# Recognition of a MarR-family regulator by a three-helix minibinder

The target is a DNA-binding transcriptional regulator of the MarR family from Pseudonocardiaceae; proteins of this family typically control genes by binding DNA as dimers. The sequence used may be a single domain of it.

Target sequence: MRDAEKGQLVDRVVHAQRRLQRHVASTHSNPLLQVNLTMQQLKVLLMLSMGGSLSGQELTRGLGVGSATVTGLVDRLVNQGLVLRREDPHDRRVRLVEPTEAGRALVAELEAAGTEHFRGLLATLDAEDLLALERIVNRLTAAATAGSSTACG

The binder is a 70-residue minibinder whose helices 1 and 3 supply most of its contacts.

Starting binder sequence: MTKEEIMAYLVKAFFSAEYAGGDAFYFAIRKLKKELEKAREDGTFSEEEMKEIEEDVEFFIRMIEEKLAQ

The site on the target is largely greasy. L32, L33, M39, L42, L46, M47 and M50 form a broad hydrophobic surface, continued by V107 and L110. Charge lies around it: K43 among the hydrophobic residues, E111 beside L110, and R18 and R22 toward one edge. In the starting pose, the binder's F15, F59, F60 and M63 cover much of the greasy surface, while its D56 forms a salt bridge with the target's K43. All structures and binding outcomes described here were computed by a structure prediction model, not measured.

## Helix 3 beside M50 and K43

The first mutant carried K to G at position 67, near the end of the binder's helix 3. The lysine had rested against the target's M50. The substitution is predicted to be severely damaging, and the starting design remained the running best. G67 made no lasting contact with the target, although the binder's K12 gained a side-chain hydrogen bond to the backbone of T27. A likely reason is that glycine has no side chain to cover M50.

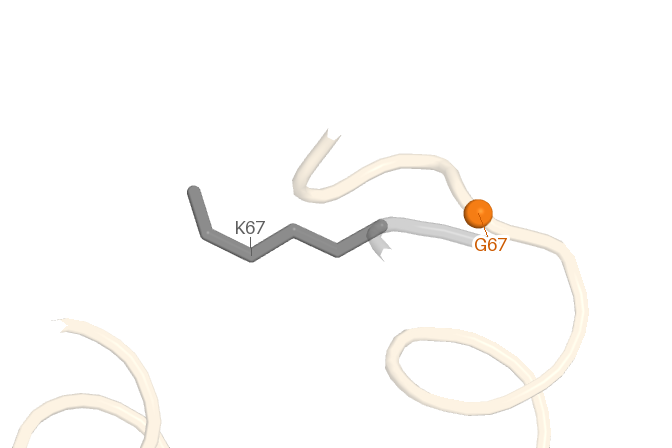
K to G at position 67, with the old side chain in gray and the new residue in orange; target residues are blue in these close-ups, but none is near enough to be drawn here. Dashes in these pictures mark polar contacts in a single prediction; only those that persist from model to model count as bonds in the text.

The next mutant combined A to S at position 8 with F to K at position 59. In the running best, A8 on helix 1 touched the target's N30, and F59 on helix 3 lay against K43 and M47. The pair scores far below the running best, which was kept. The mutant's placement was too uncertain for its contacts to be read. A lysine at 59 would bring positive charge toward the target's K43, a plausible handicap, but the two substitutions cannot be separated.

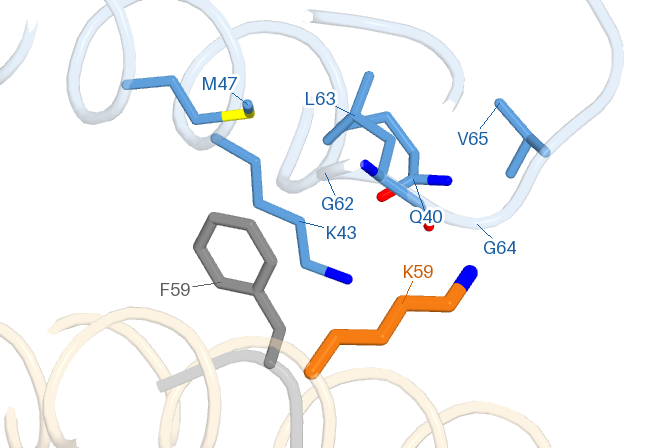
F to K at position 59, laid onto the earlier design's pose, near the target's Q40, K43, M47, G62, L63, G64 and V65.

## Helix 1 over the leucines, helix 3 over M47

V to L at position 11 came next, in the middle of helix 1, where the valine had packed against the target's L32 and L42. This substitution is predicted to be advantageous, and L11 was carried forward in the new running best. The contacts do not readily explain the gain: L11 only lightly touched L42 and L46. Its larger hydrophobic side chain may simply suit a surface rich in leucine.

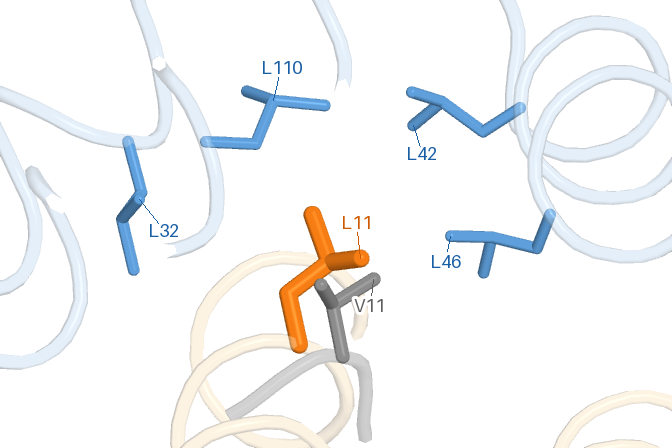
V to L at position 11, near the target's L32, L42, L46 and L110.

The following mutant paired E to R at position 18 with F to E at position 59. E18 on helix 1 had sat close to the target's E111, a meeting of like charges, while F59 still covered K43 and M47. The modelled interaction gets much weaker, and the running best stood. No reliable pose emerged to show whether R18 reached E111. Replacing an aromatic ring with a charged side chain beside M47 may have cost hydrophobic contact, though the pair leaves each share unknown.

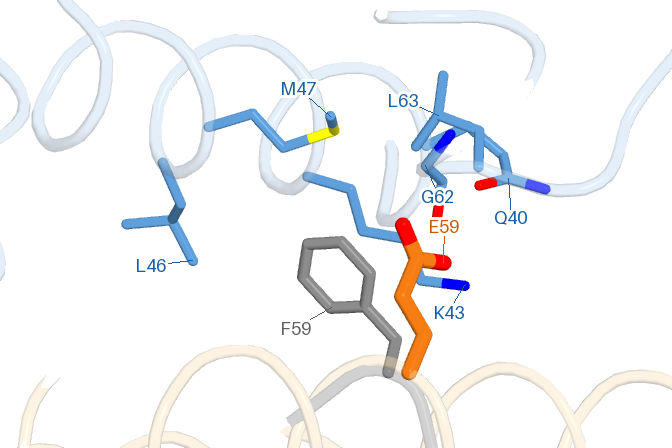
F to E at position 59, laid onto the earlier design's pose, near the target's Q40, K43, L46, M47, G62 and L63.

Another double mutant brought F to I at position 15 and F to W at position 59. F15 had packed on the target's L46, L110 and E111, and F59 on K43 and M47. Together the substitutions are predicted to diminish binding, by a clear margin but not a drastic one, and were not kept. I15 retained L110 and E111 but not L46. W59 kept both of the old contacts and added a side-chain hydrogen bond to the backbone of G62. L11 gained contacts with L32, L42 and L110, while the binder's D56 no longer packed on K43, nor its M63 on L46. The smaller, non-aromatic I15 may cover less of the surface, but the loss cannot be assigned to either substitution.

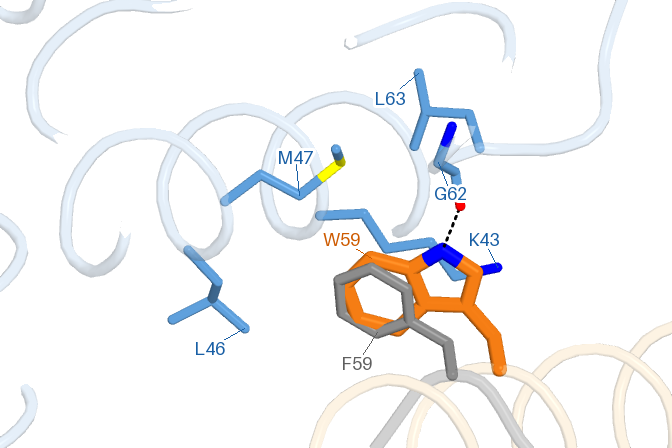
F to W at position 59, near the target's K43, L46, M47, G62 and L63.

F to Y at position 59 was then tried by itself, again replacing the ring that lay over the target's K43 and M47. Although the two side chains are close in shape, this mutant scores far below the running best, which did not change. Its pose was not dependable enough to list new contacts. The added hydroxyl may be poorly accommodated beside M47; that is an inference from polarity alone.

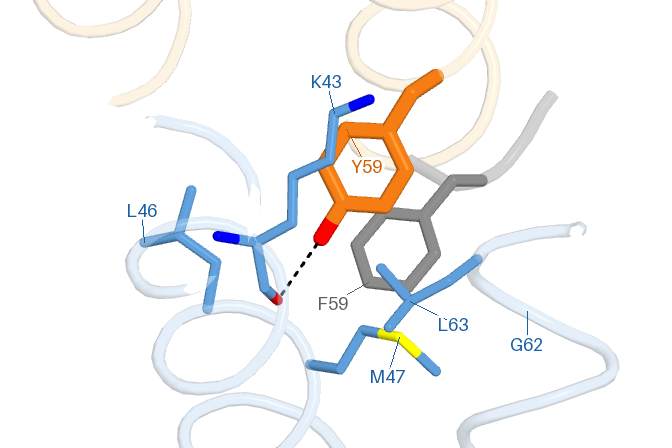
F to Y at position 59, near the target's K43, L46, M47, G62 and L63.

## From M50 to the T115 edge

E to N at position 66 altered a helix 3 residue whose side chain packed on the target's M50. The substitution is predicted to be harmful, to a moderate degree, and was set aside. N66 held no stable contact with the target. Asparagine is shorter than glutamate, which may leave M50 out of its reach.

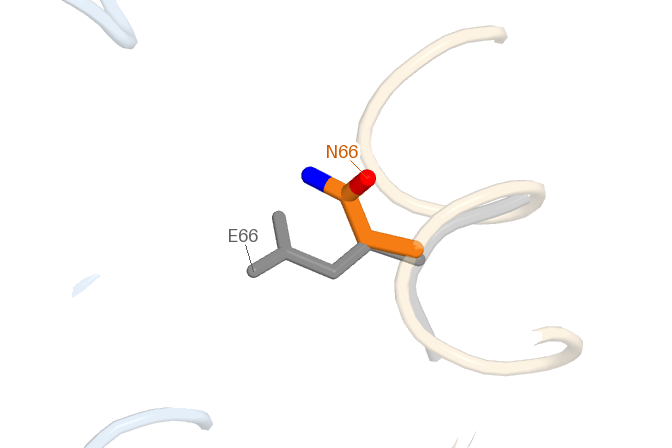
E to N at position 66, with the old binder laid onto the new pose; no target residue is near enough to be drawn.

The next mutant joined F to L at position 14 with Y to E at position 19, both on helix 1. F14 had only grazed the target's L46, whereas Y19 packed on T115. The combination is predicted to be very harmful, so the running best persisted. L14 actually packed more firmly on L46, and L11 gained L42 and L46, but E19 made only slight contact with T115 and F118, and the binder's E66 lost M50. Trading an aromatic ring for a charged side chain near F118 is a plausible cost, though this pair does not isolate it.

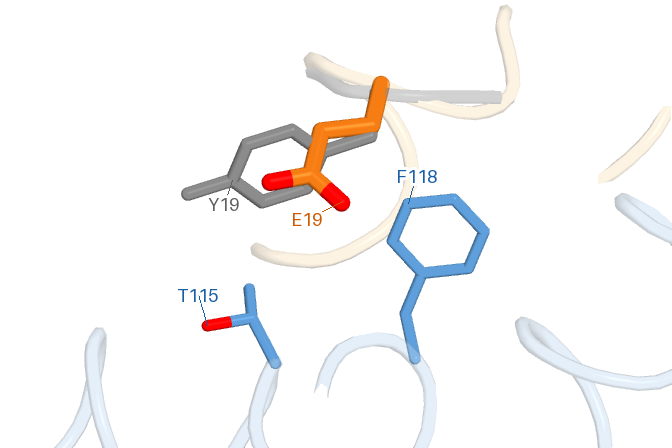
Y to E at position 19, near the target's T115 and F118.

D to Y at position 56 replaced a helix 3 aspartate that packed on the target's M39 and K43 and formed a salt bridge with K43. On its own, this substitution is predicted to be strongly damaging, and D56 was retained. Y56 still packed on both M39 and K43, but the salt bridge was gone. Elsewhere, the binder's F60 lost M39 and its E66 lost M50. The missing negative charge opposite K43 is the likeliest reason.

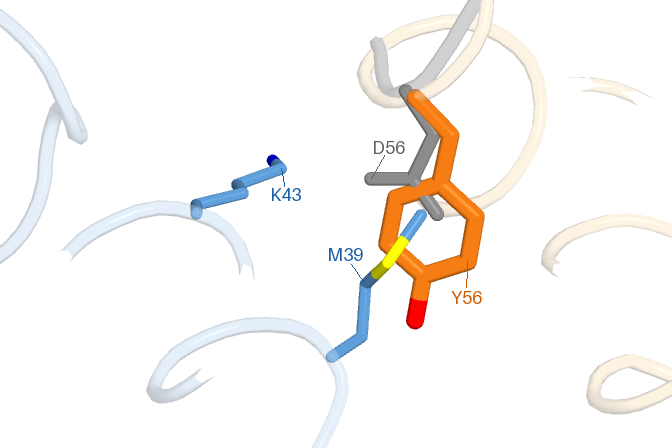
D to Y at position 56, near the target's M39 and K43.

K to A at position 67 returned to the lysine packed on the target's M50, this time leaving a short side chain. The modelled interaction becomes far weaker, and K67 stayed in the running best. A67 made only faint contact with M50. As with glycine here, the likely shortfall is the length of side chain available to cover the methionine.

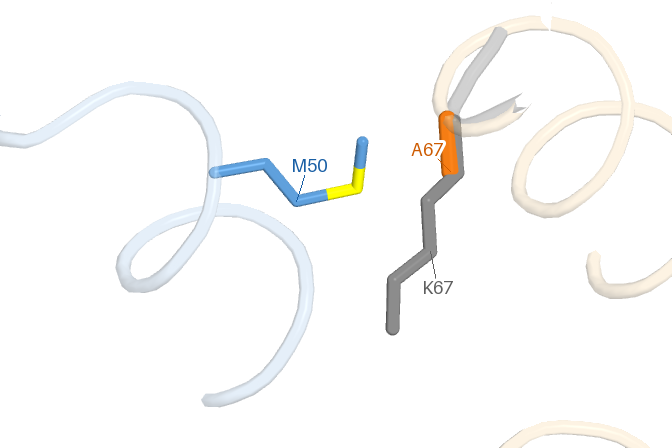
K to A at position 67, near the target's M50.

## Helix 1 from L33 to L110

L to M at position 10 was combined with F to K at position 59. L10 on helix 1 had brushed the target's M39, and F59 packed on K43 and M47. The mutant scores far below the running best, which was left as it was. Its contacts could not be read with confidence. Lysine at 59 again places like charge near K43, a possible reason, but L10M was present too.

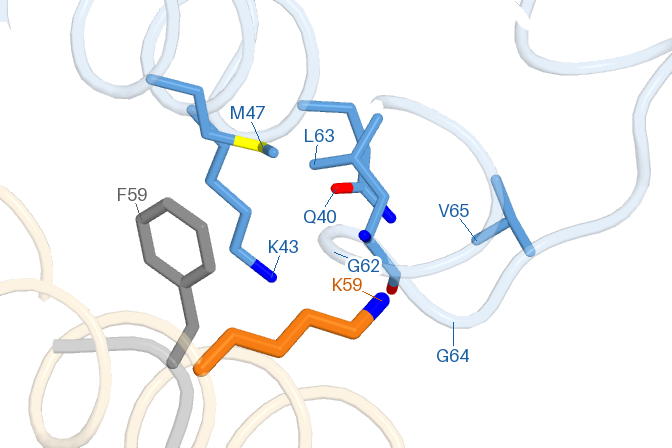
F to K at position 59 in the mutant that also carries L to M at position 10, near the target's Q40, K43, M47, G62, L63, G64 and V65.

Next came E to M at position 4 together with F to V at position 59. E4, near the start of helix 1, had made marginal contact with the target's L33; F59 held its place over K43 and M47. This pair is also predicted to be greatly damaging and was not adopted. The model gave no trustworthy arrangement to inspect. Valine is hydrophobic but much smaller than phenylalanine and lacks its ring, so lost coverage is possible, with the effect of E4M unresolved.

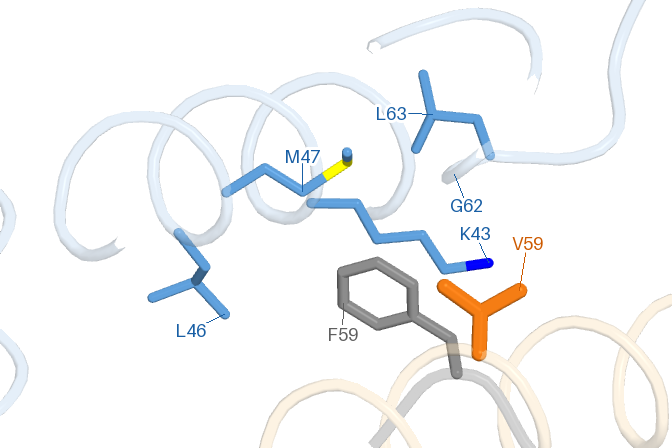
F to V at position 59, near the target's K43, L46, M47, G62 and L63.

F to Y at position 15 changed the helix 1 ring that packed on the target's L46, L110 and E111. The substitution is predicted to be tolerated, with essentially no change, so the running best kept F15. Y15 preserved all three contacts. L11 also gained L42 and L46, and K12 a side-chain hydrogen bond to the backbone of T27. Keeping the aromatic ring probably accounts for the neutral result.

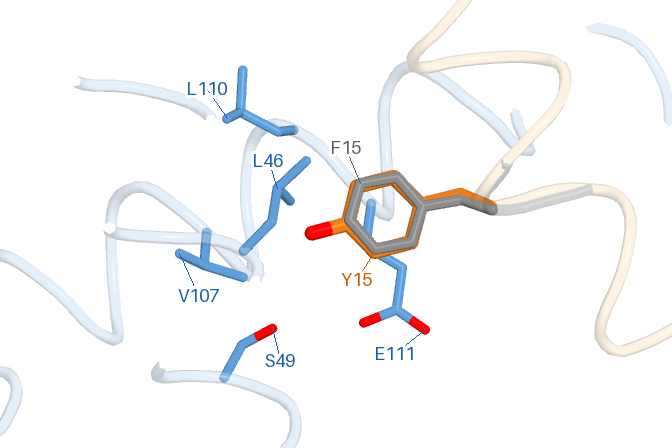
F to Y at position 15, near the target's L46, S49, V107, L110 and E111.

A to I at position 8 enlarged a small helix 1 residue that packed on the target's L33. This mutant scores below the running best, a plain loss, and A8 remained. I8 touched N30 and L33 only weakly, even though F15 gained V107. The bulkier side chain may fit less comfortably here.

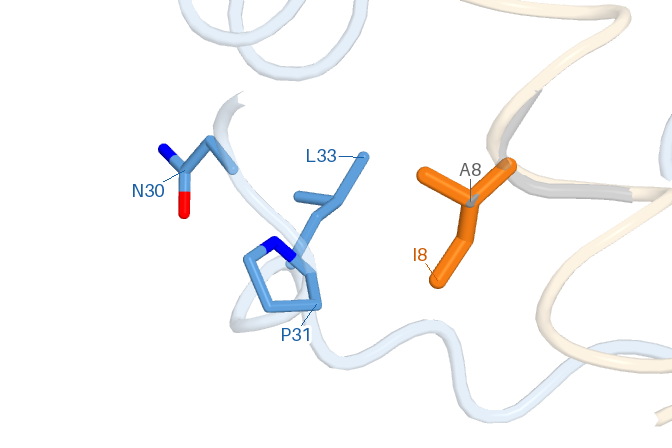
A to I at position 8, near the target's N30, P31 and L33.

A to E at position 8 was then paired with I to F at position 64. A8 packed on the target's L33, while I64 on helix 3 had no lasting target contact. The pair is predicted to weaken binding plainly, and neither substitution was kept. E8 just reached L33, and F64 still made no stable contact. The whole pose shifted: M7 exchanged L42 for L32, L11 gained L32 and L42, and E66 lost M50. A charged group beside L33 is a reasonable suspect, but the shift and the second substitution prevent a firm assignment.

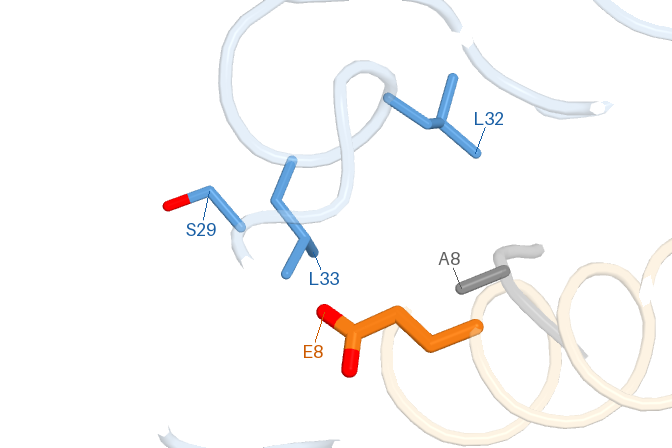
A to E at position 8, near the target's S29, L32 and L33.

## From M50 to the arginine edge

E to R at position 66 reversed the charge of the helix 3 residue packed on the target's M50. The substitution is predicted to be harmless, leaving the score about level, and was not carried forward. R66 still packed on M50, and the binder's S16 gained a side-chain hydrogen bond to the backbone of G114. Arginine's long side chain may explain why the contact survived.

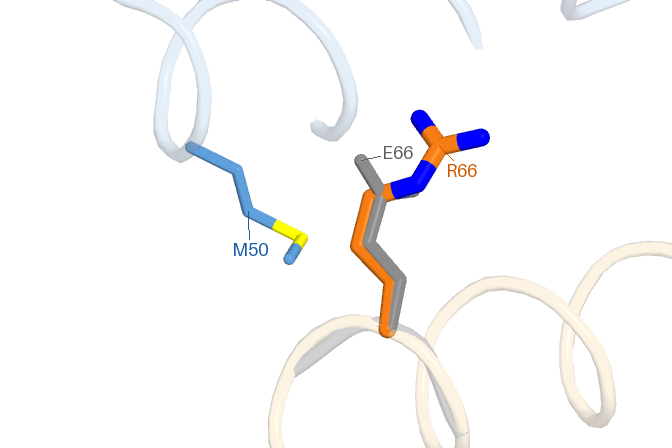
E to R at position 66, near the target's M50.

The next mutant brought M to K at position 7 and E to K at position 66. M7 on helix 1 had packed on the target's M39 and L42, and E66 on M50. Together they are predicted to boost binding by a clear margin, and both lysines entered the new running best. K7 kept M39 and L42 and added a side-chain hydrogen bond to the backbone of L37. K66 touched M50 only lightly, while the binder's E5 gained L33. Lysine can offer both a long greasy stretch and a polar end, which may suit position 7, but K7 was never tested apart from K66.

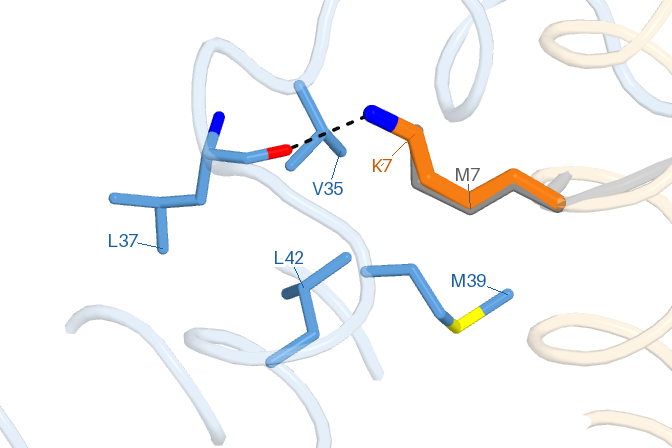
M to K at position 7, near the target's V35, L37, M39 and L42.

D to Y at position 23 altered the start of the binder's helix 2, where the aspartate formed salt bridges with the target's R18 and R22. The substitution is predicted to be plainly damaging, and D23 was retained. Y23 packed on R18 and Q21 and formed a hydrogen bond to R22. The binder's A20 gained a backbone hydrogen bond to Q21 and packing on V24, and K12 shifted its hydrogen bond from the backbone of V24 to that of S29. Y9, however, lost S26 and H28. The loss of negative charge facing two arginines is a likely reason.

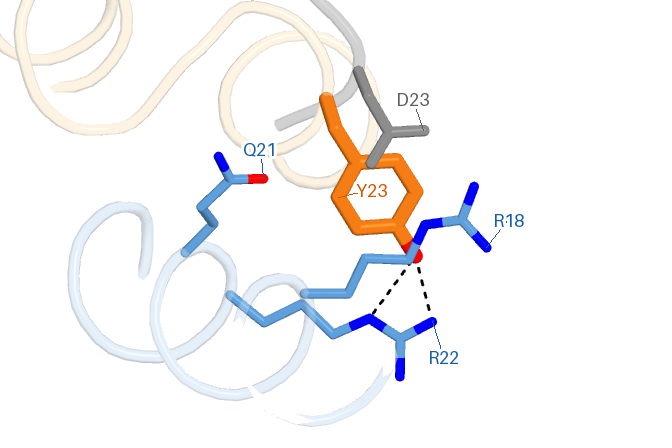
D to Y at position 23, near the target's R18, Q21 and R22.

## The assembled interface

The overall best is therefore the mutant carrying L11, K7 and K66, with every other residue as in the start. It is predicted to bind far better than the starting design, in a confidently modelled pose.

Final binder sequence: MTKEEIKAYLLKAFFSAEYAGGDAFYFAIRKLKKELEKAREDGTFSEEEMKEIEEDVEFFIRMIEKKLAQ

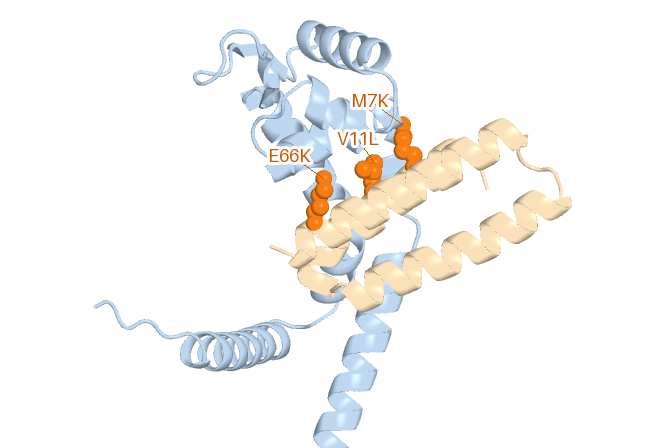
The whole final complex, with the target in pale blue, the binder in pale orange and the side chains that differ from the start shown as orange spheres.

## What this target wants from a binder

Over the target's K43 and M47, the predictions favor phenylalanine at position 59. Tyrosine alone was sharply worse, and K, E, V and W all appeared in weaker mutants, though always with a second substitution. Beside it, they favor a negative charge at position 56 to pair with K43, and a long side chain at position 67 to cover M50; glycine and alanine both fell far short there. Position 66 is more permissive: arginine was neutral and asparagine harmful, while lysine appeared only in a favorable pair.

On helix 1, the predictions favor leucine at position 11 and an aromatic ring at position 15, where F and Y scored alike. They favor keeping position 8 small, since isoleucine was worse, with serine and glutamate seen only in losing pairs. Lysine at position 7 looks promising near L37, M39 and L42, with its separate contribution unknown. Toward R18 and R22, they favor aspartate at position 23.

What the predictions advise against is losing the negative charges that face K43 and the arginines, shortening the side chain over M50, or altering the ring at position 59. F60 and M63 also cover the greasy surface in the final model, but neither was varied, so their importance remains an inference.